# Fitting a minibinder to a fungal HPt domain

How can one small protein complement a surface that is oily in some places and charged in others? This site, on an HPt domain-containing protein from Filobasidiaceae, mixes nonpolar and polar helix faces with an acidic loop. A partner must cover the nonpolar groups without stranding charges away from water.

Target sequence: MASPSSSPVKAPAPLASPTKSDKSAAKEKKEVPRDPAGIIDMEILGQVFEMDELDDEDEDGEGGGHEFSKGIVWNYFDQANQTFEEMKEALNSKDLPKLSSLGHFLKGSSAALGVSKVKDSCEKMQHYGNKRDEEAGTNLSEEEALQRIQDLLREVEEDYEEAAEWLKRYYREKEEE

Starting binder, 69 residues: DEDDVDDLLRYFLERFVEFLTAIYEAALRRAGRNGDERAERRVRKIFKLAWKAYARALVAYREYRRRRQ

Here is the predicted structure of the unmutated complex.
Amino acid sequence: MASPSSSPVKAPAPLASPTKSDKSAAKEKKEVPRDPAGIIDMEILGQVFEMDELDDEDEDGEGGGHEFSKGIVWNYFDQANQTFEEMKEALNSKDLPKLSSLGHFLKGSSAALGVSKVKDSCEKMQHYGNKRDEEAGTNLSEEEALQRIQDLLREVEEDYEEAAEWLKRYYREKEEE
Amino acid sequence: DEDDVDDLLRYFLERFVEFLTAIYEAALRRAGRNGDERAERRVRKIFKLAWKAYARALVAYREYRRRRQ
Repeated sequence: MASPSSSPVKAPAPLASPTKSDKSAAKEKKEVPRDPAGIIDMEILGQVFEMDELDDEDEDGEGGGHEFSKGIVWNYFDQANQTFEEMKEALNSKDLPKLSSLGHFLKGSSAALGVSKVKDSCEKMQHYGNKRDEEAGTNLSEEEALQRIQDLLREVEEDYEEAAEWLKRYYREKEEE
Repeated sequence: DEDDVDDLLRYFLERFVEFLTAIYEAALRRAGRNGDERAERRVRKIFKLAWKAYARALVAYREYRRRRQ
């Protein structure tokens, strides 16, 4: 692996203010903001980060830094990736009860780590899988529910990637200190 | 039955993670009302252990699911 050069920085600003908000389809590589607002609820995740600082006396000596929370976060990545695969399989099988159950499962994990957009979308998926639109207070046909979940799954994966990239950058920068 | 076991395991994990977030906040608020930083630290240590247990249970569940696939 080539290590990036750690040359002194001072990039001149290239410039152009990005005012394009009409392109909603370009999703390959956006720079994820360093500010977690709108991506991670730090009031929630920060509580887990504070537990990293408790490794002063009773830990096995591999503690320190951020290993506890990183382990929790990477475990969530593995679970989310597996759950998304199962959601896609359930969608192909038109298995609404399974989609509801998977949505509920990922909702809890996302809520616990402050990944709020994924939590909110998983809650919608849970209800659509029960053929309900809780915002409208109405029932859905099977076809309507499946279509809504298909659209929602694309959205939730995008929100997940944004959060995951923020978290990966966070830990990469902590390890470089 | 194996489908029933899978449902029960997922249900348990869902309740476990809800416990980690809901009960922790209440316990931390109660400890913090008296300005007792030592009580808050004890609550955080207890819940750090609970988080570790939850993480292990999630890994075991993913392995169980993988073997059934």

All structures and effects here come from computation, and none from experiment. Each step makes substitutions in the binder, starting from the best design so far, and is compared with that design.

## Step 1: K48E+R62Y

Q: Binder Lys48 hydrogen-bonds to the backbone of target Met51 and rests against Leu54 and Phe68. Binder Arg62 hydrogen-bonds to target Asn75 and forms a salt bridge with Asp78. What happens when both lose their positive charge?

A: The pair is predicted to diminish binding greatly, leaving no reliable model of the complex. Glu48 would bring negative charge near the acidic loop and Tyr62 cannot form the salt bridge, so either could be responsible.

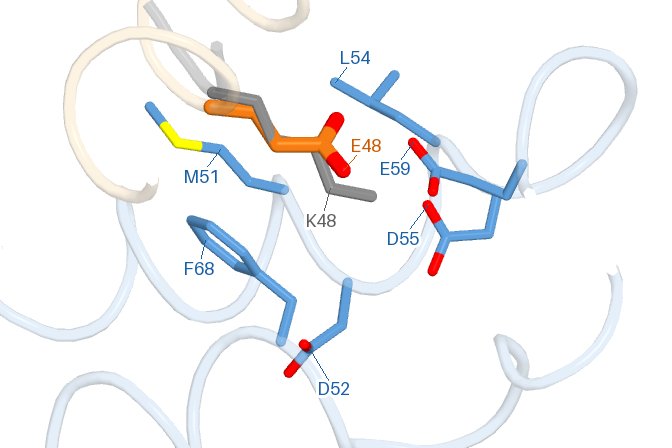
K48E near target Met51, Leu54, Glu59 and Phe68, overlaid on the earlier pose, with the old side chain gray, the new one orange and target residues blue. Here and below, any dashes link polar atoms that lie close in one sampled model; the discussion ignores those that don't recur across predictions.

## Step 2: E25N+R62K

Q: Binder Glu25 only grazes target Gln47, while binder Arg62 engages target Asn75, Asp78 and Gln82. How do asparagine and lysine compare?

A: Predicted binding is sharply diminished, and the binder's placement becomes uncertain. Lysine keeps the charge, so arginine's broad hydrogen-bonding group may matter, though E25N could also contribute.

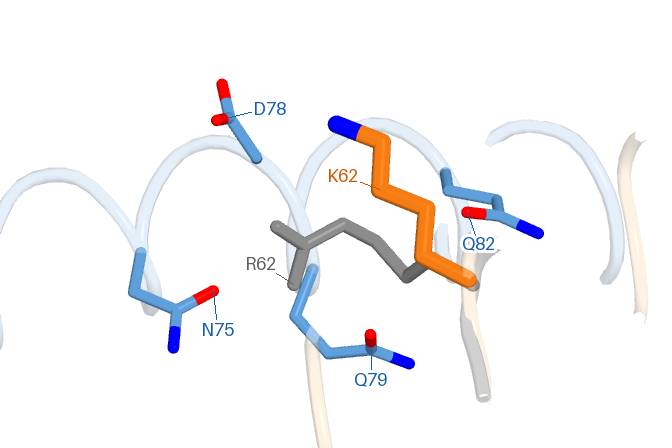
R62K overlaid on the earlier pose, beside target Asn75, Asp78, Gln79 and Gln82.

## Step 3: R10Y+F47I

Q: Binder Arg10 hydrogen-bonds to target Ser101 and lies on Phe105, near the like-charged Lys98. Binder Phe47 brushes target Met51. What do tyrosine and isoleucine do here?

A: They are predicted to diminish binding severely, and no dependable pose emerges. Any relief of charge repulsion is apparently outweighed, perhaps by losing Arg10's reach or Phe47's support of the binder fold.

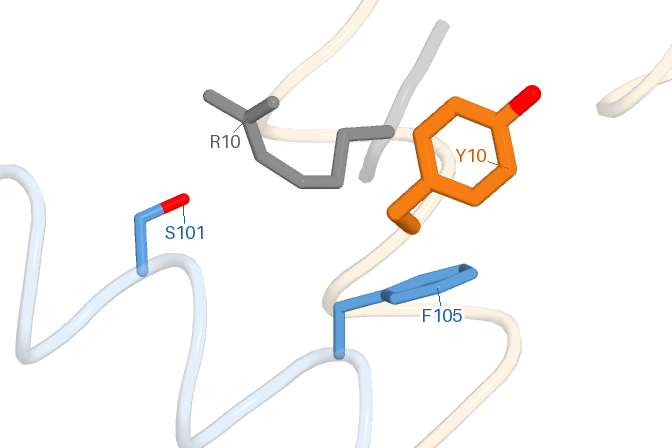
R10Y beside target Ser101 and Phe105.

## Step 4: E14G+R15K

Q: Binder Glu14 leans on target His104 and Phe105, and binder Arg15 skims His104. What follows from removing one side chain and shortening the other?

A: This is predicted to boost binding, and both substitutions are carried forward. Gly14 and Lys15 make only glancing contact, but binder Asp7 now hydrogen-bonds to target Ser101 and binder Tyr11 meets His104. Removing glutamate may let the first helix settle closer, although the two effects cannot be separated.

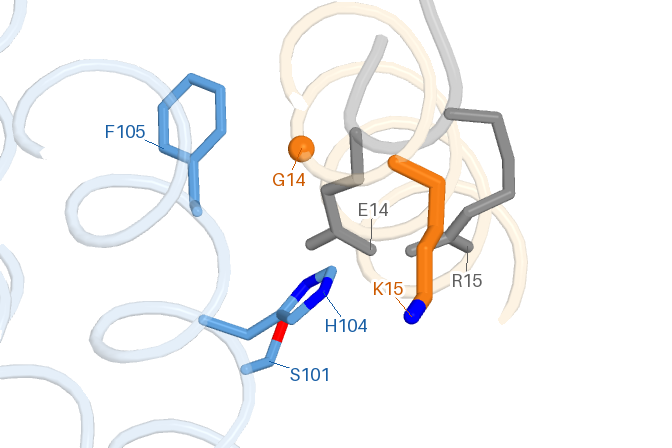
E14G and R15K with target Ser101, His104 and Phe105.

## Step 5: F47K+R62Q

Q: Binder Phe47 sits at the edge of target Met51, and binder Arg62 hydrogen-bonds to target Asn75 beside Asp78 and Gln82. How does the design respond to lysine and glutamine?

A: Binding is predicted to diminish drastically, with no trustworthy pose. Tyrosine, lysine and glutamine at position 62 all share this result, suggesting a need for arginine, though each comes with another substitution.

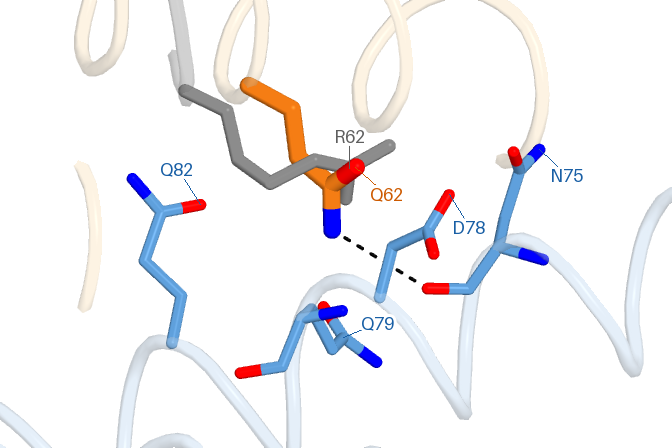
R62Q among target Asn75, Asp78, Gln79 and Gln82.

## Step 6: R10F+K48R

Q: Binder Arg10 hydrogen-bonds to target Ser101 and touches Leu102 and Phe105. Binder Lys48 lies against target Met51, Leu54 and Phe68. What changes with phenylalanine and arginine?

A: The model predicts greatly diminished binding. Arg48 keeps lysine's contacts, whereas Phe10 touches target Ser101 and Phe105 without the hydrogen bond. Binder Tyr54 also loses its bond to target Ser109, so a change at position 10 may shift the wider interface.

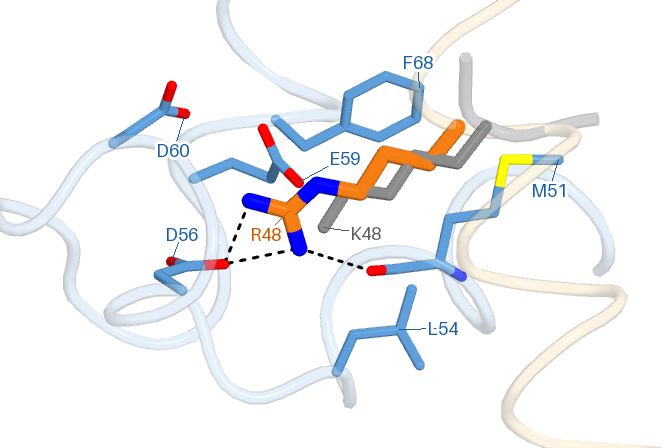
K48R with target Met51, Leu54, Glu59 and Phe68.

## Step 7: D6E+F47K

Q: Binder Asp6 has no lasting target contact, and binder Phe47 hardly reaches target Met51. Does changing them matter?

A: The pair is predicted to diminish binding steeply, and the complex cannot be modelled with confidence. Interface contacts do not explain this. Phe47 may help hold the binder's helices together, a role poorly suited to lysine.

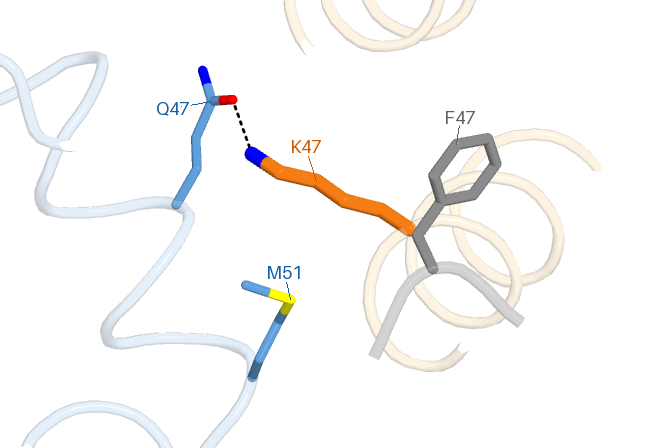
F47K near target Gln47 and Met51.

## Step 8: R10K+L13V

Q: Binder Arg10 and Leu13 both cover target Phe105, and Arg10 also bonds to Ser101. What is the effect of smaller relatives?

A: Predicted binding is much diminished, with no settled pose. Shortening both side chains probably uncovers the target's ring, and preserving the positive charge is not enough for this pair.

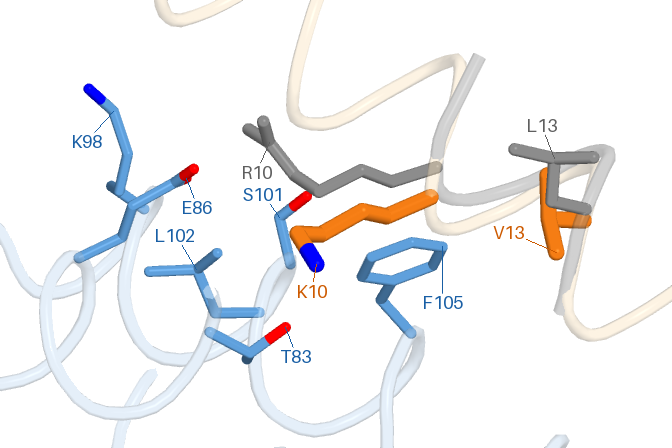
R10K and L13V overlaid on the earlier pose, near target Lys98, Ser101, Leu102 and Phe105.

## Step 9: K15N+V17I

Q: Binder Lys15 grazes target His104, and binder Val17 sits over target Gly108. How do asparagine and isoleucine fare?

A: Together they are predicted to boost binding, and both join the best design so far. Asn15 hydrogen-bonds to target His104, including through backbone, and Ile17 extends to target Ala112. Binder Glu18 gains a salt bridge with target Lys107. A short polar group and a little more nonpolar bulk seem to suit this shallow surface.

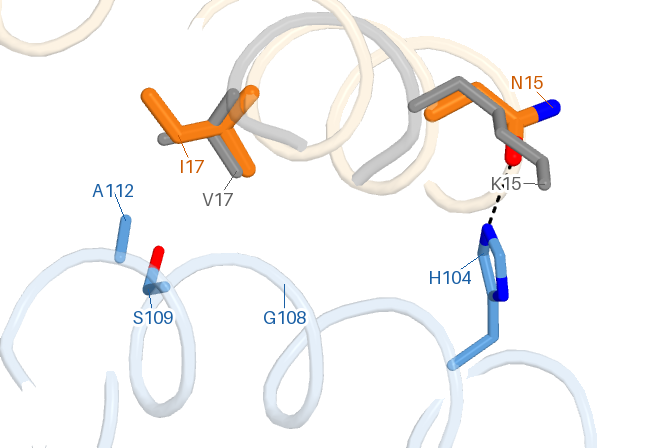
V17I and K15N with target His104, Gly108, Ser109 and Ala112.

## Step 10: F47K+K48R

Q: Binder Phe47 brushes target Met51, whose backbone accepts a hydrogen bond from binder Lys48. What results from lysine and arginine side by side?

A: They are predicted to diminish binding heavily. Lys47 bonds to the backbone of target Gln47 and Arg48 pairs with target Glu59, but binder Tyr24 leaves target Gln47 and Met51, and binder Asn15 loses its backbone bond. Without Phe47, the binder's helices may sit differently.

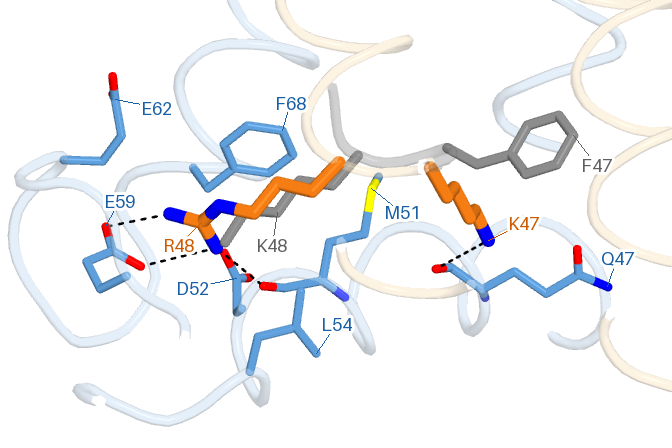
K48R and F47K near target Gln47, Met51, Leu54, Glu59 and Phe68.

## Step 11: D7L+L20V

Q: Binder Asp7 hydrogen-bonds to target Ser101, while binder Leu20 makes no regular target contact. What do leucine and valine bring?

A: Predicted binding is essentially unchanged, so neither is kept. Leu7 rests on target Lys98, which also gains a salt bridge with binder Glu2. These gains may offset the lost Ser101 bond and binder Tyr24's lost contact with target Met51.

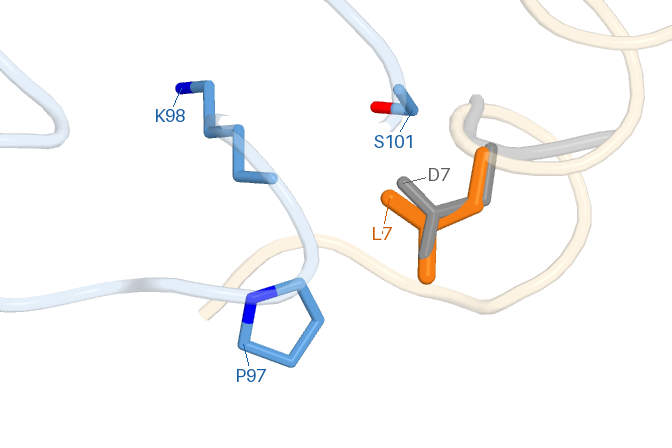
D7L beside target Pro97, Lys98 and Ser101.

## Step 12: D7L+Y11P

Q: Binder Asp7 bonds to target Ser101, and binder Tyr11 lies against target His104. What happens with leucine and proline?

A: This combination is predicted to diminish binding strongly. Leu7 touches target Pro97 and Pro11 touches target Ser101 and His104, while binder Asn15 loses its backbone bond. Since D7L is tolerated in step 11, the likelier cause is proline, which disrupts helical hydrogen bonding.

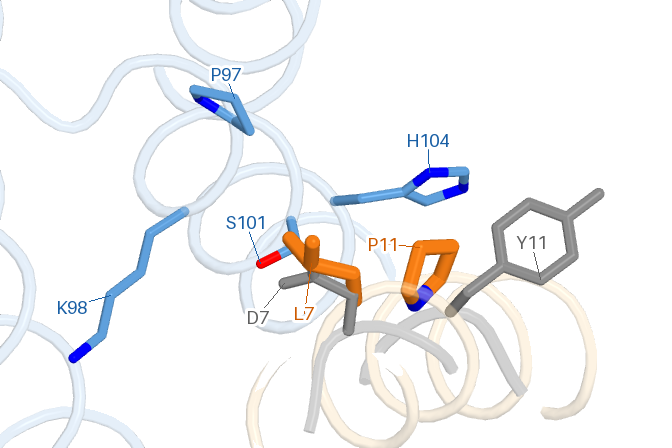
Y11P and D7L with target Pro97, Lys98, Ser101 and His104.

## Step 13: R10F+A55L

Q: Binder Arg10 spans target Ser101, Leu102 and Phe105, and binder Ala55 has a backbone hydrogen bond with target Asn75. How do two bulky nonpolar residues compare?

A: Binding is expected to diminish greatly. Phe10 meets target Leu102 and Phe105, and Leu55 meets target Ile72 and Asn75. However, the hydrogen bonds to target Ser101 vanish and binder Leu13 leaves Phe105, suggesting that the first helix is displaced.

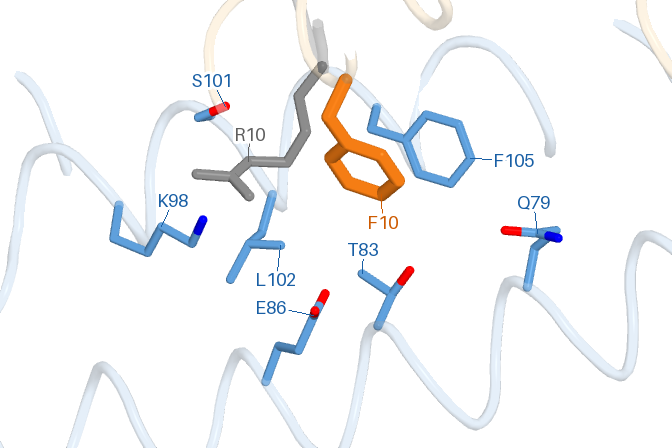
R10F with target Lys98, Ser101, Leu102 and Phe105.

## Step 14: K48R+R65K

Q: Binder Lys48 bonds to target Met51's backbone, and binder Arg65 pairs with target Glu86 near Lys98. What does exchanging lysine and arginine do?

A: It is predicted to leave binding about level, and is not carried forward. Both residues keep their contacts. Arg48 adds a salt bridge with target Asp55, while binder Asn15 loses its backbone bond. This tolerance points to the partners of K48R as the likelier causes in steps 6 and 10.

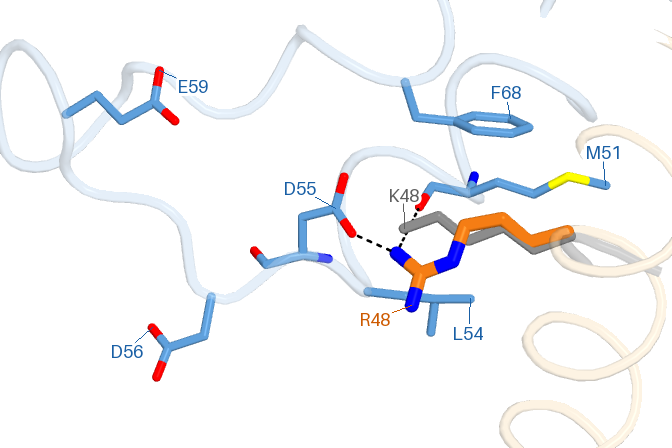
K48R near target Met51, Leu54, Asp55 and Phe68.

## Step 15: R10F+Y24T

Q: Binder Arg10 bonds to target Ser101, and binder Tyr24 covers target Gln47 and Met51. What is the result of gaining a ring at one position and losing one at the other?

A: The prediction is severely diminished binding. Phe10 keeps arginine's neighbours but cannot hydrogen-bond, and Thr24 falls short of the target. Binder Tyr61 also leaves target Phe105. Both ends of the interface probably loosen.

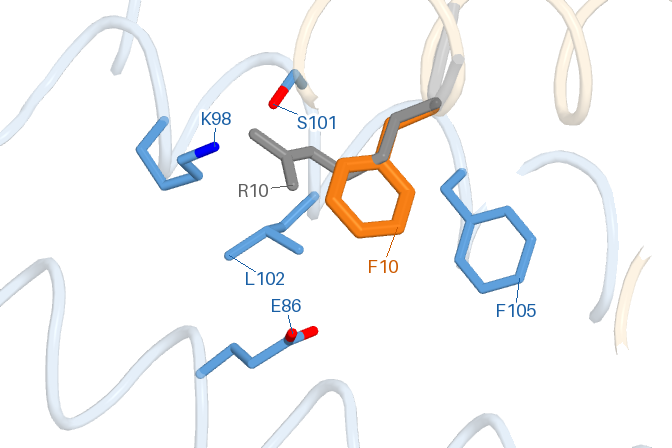
R10F beside target Ser101, Leu102 and Phe105.

## Step 16: E18D+A55R

Q: Binder Glu18 pairs with target Lys107 and touches Gly108, while binder Ala55 sits at target Asn75. How do a shorter acid and a long basic residue perform?

A: They are predicted to diminish binding, though less drastically than the earlier losses. Asp18 loses the salt bridge, probably for lack of reach. Arg55 keeps the backbone bond and adds contact with target Gly71 and Ile72, which either fails to compensate or crowds the site.

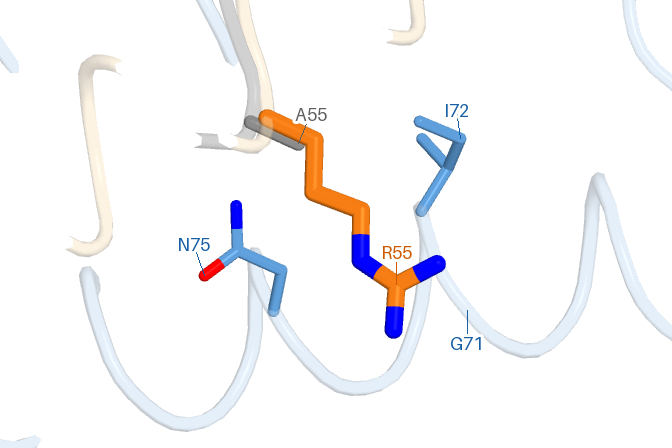
A55R with target Gly71, Ile72 and Asn75.

## Step 17: K45I+L58R

Q: Binder Lys45 touches target Leu54, and binder Leu58 nestles among target Asn75, Gln79 and Phe105. What comes of moving a positive charge from position 45 to 58?

A: Predicted binding diminishes sharply. Ile45 retains its contact. Arg58 hydrogen-bonds to target Asn75, Gln79 and Ser109 but leaves Phe105, and binder Arg62 loses its bond to Asn75. The new bonds may not repay the cost of burying a charge.

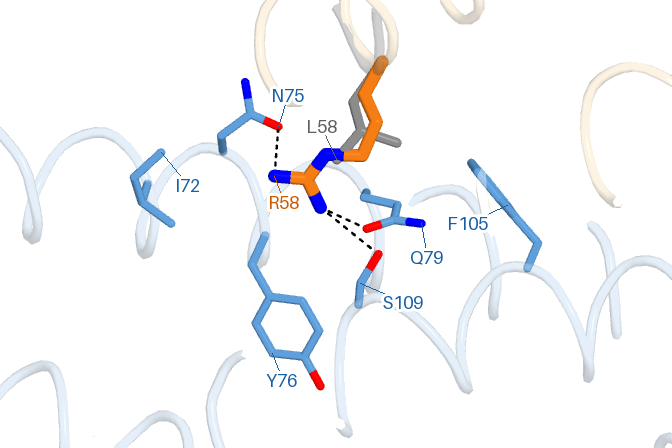
L58R among target Asn75, Gln79, Phe105 and Ser109.

## Step 18: E25A+Y61S

Q: Binder Glu25 skims target Gln47, and binder Tyr61 rests on target Phe105. What happens when both shrink?

A: The pair is predicted to diminish binding greatly. Ala25 still skims target Gln47, but Ser61 loses touch with the target, and binder Asp7 and Arg10 both release target Ser101. Tyr61 probably covers Phe105 and helps position Arg10.

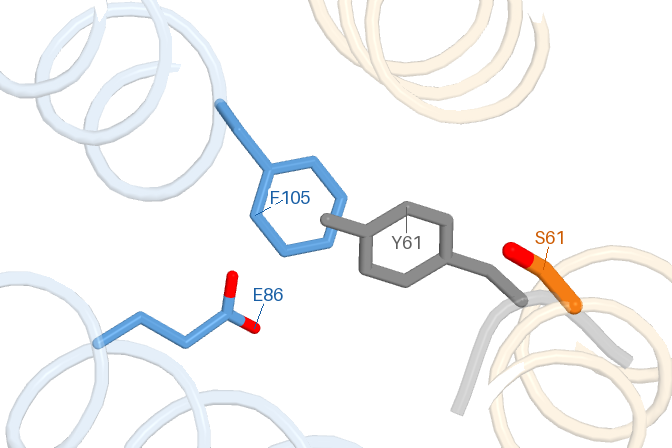
Y61S near target Glu86 and Phe105.

## What the target wants

The best design overall comes from step 9 and differs from the start by E14G+R15N+V17I. It is predicted to boost binding greatly over the start, with a confidently modelled interface.

Final binder: DEDDVDDLLRYFLGNFIEFLTAIYEAALRRAGRNGDERAERRVRKIFKLAWKAYARALVAYREYRRRRQ

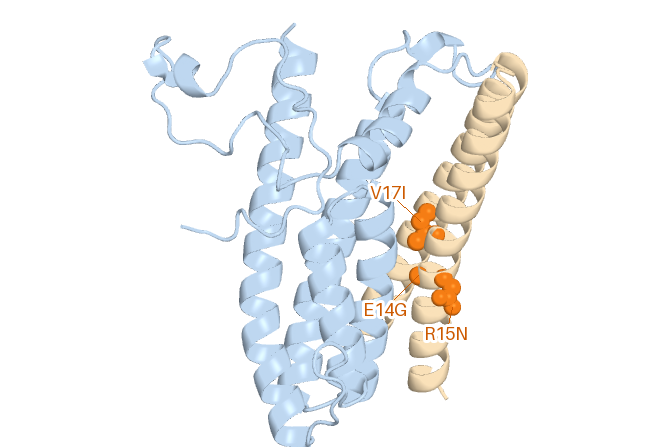
The final complex, with the target pale blue, the binder pale orange and the changed side chains as orange spheres.

Because substitutions come in pairs, preferences at single positions are inferences. The predictions favor surrounding target Phe105 with binder Arg10, Leu13, Leu58 and Tyr61. Along the first helix, they favor tiny Gly14, polar Asn15 at target His104, nonpolar Ile17 over target Gly108 and Ala112, and Glu18, long enough to reach target Lys107.

Binder Trp51, never varied, fills the nonpolar patch formed by target Val48, Met51, Phe68, Ile72, Ala112 and Leu113, with binder Tyr24 nearby on Met51. The predictions favor arginine at binder position 62, facing target Asn75 and Asp78, and accept lysine or arginine at binder positions 48 and 65.

On the binder, they disfavor replacing Arg10, Arg62 or the barely contacting Phe47, shrinking Tyr24 or Tyr61, and enlarging Ala55. They also argue against proline at 11, negative charge at 48 and buried positive charge at 58.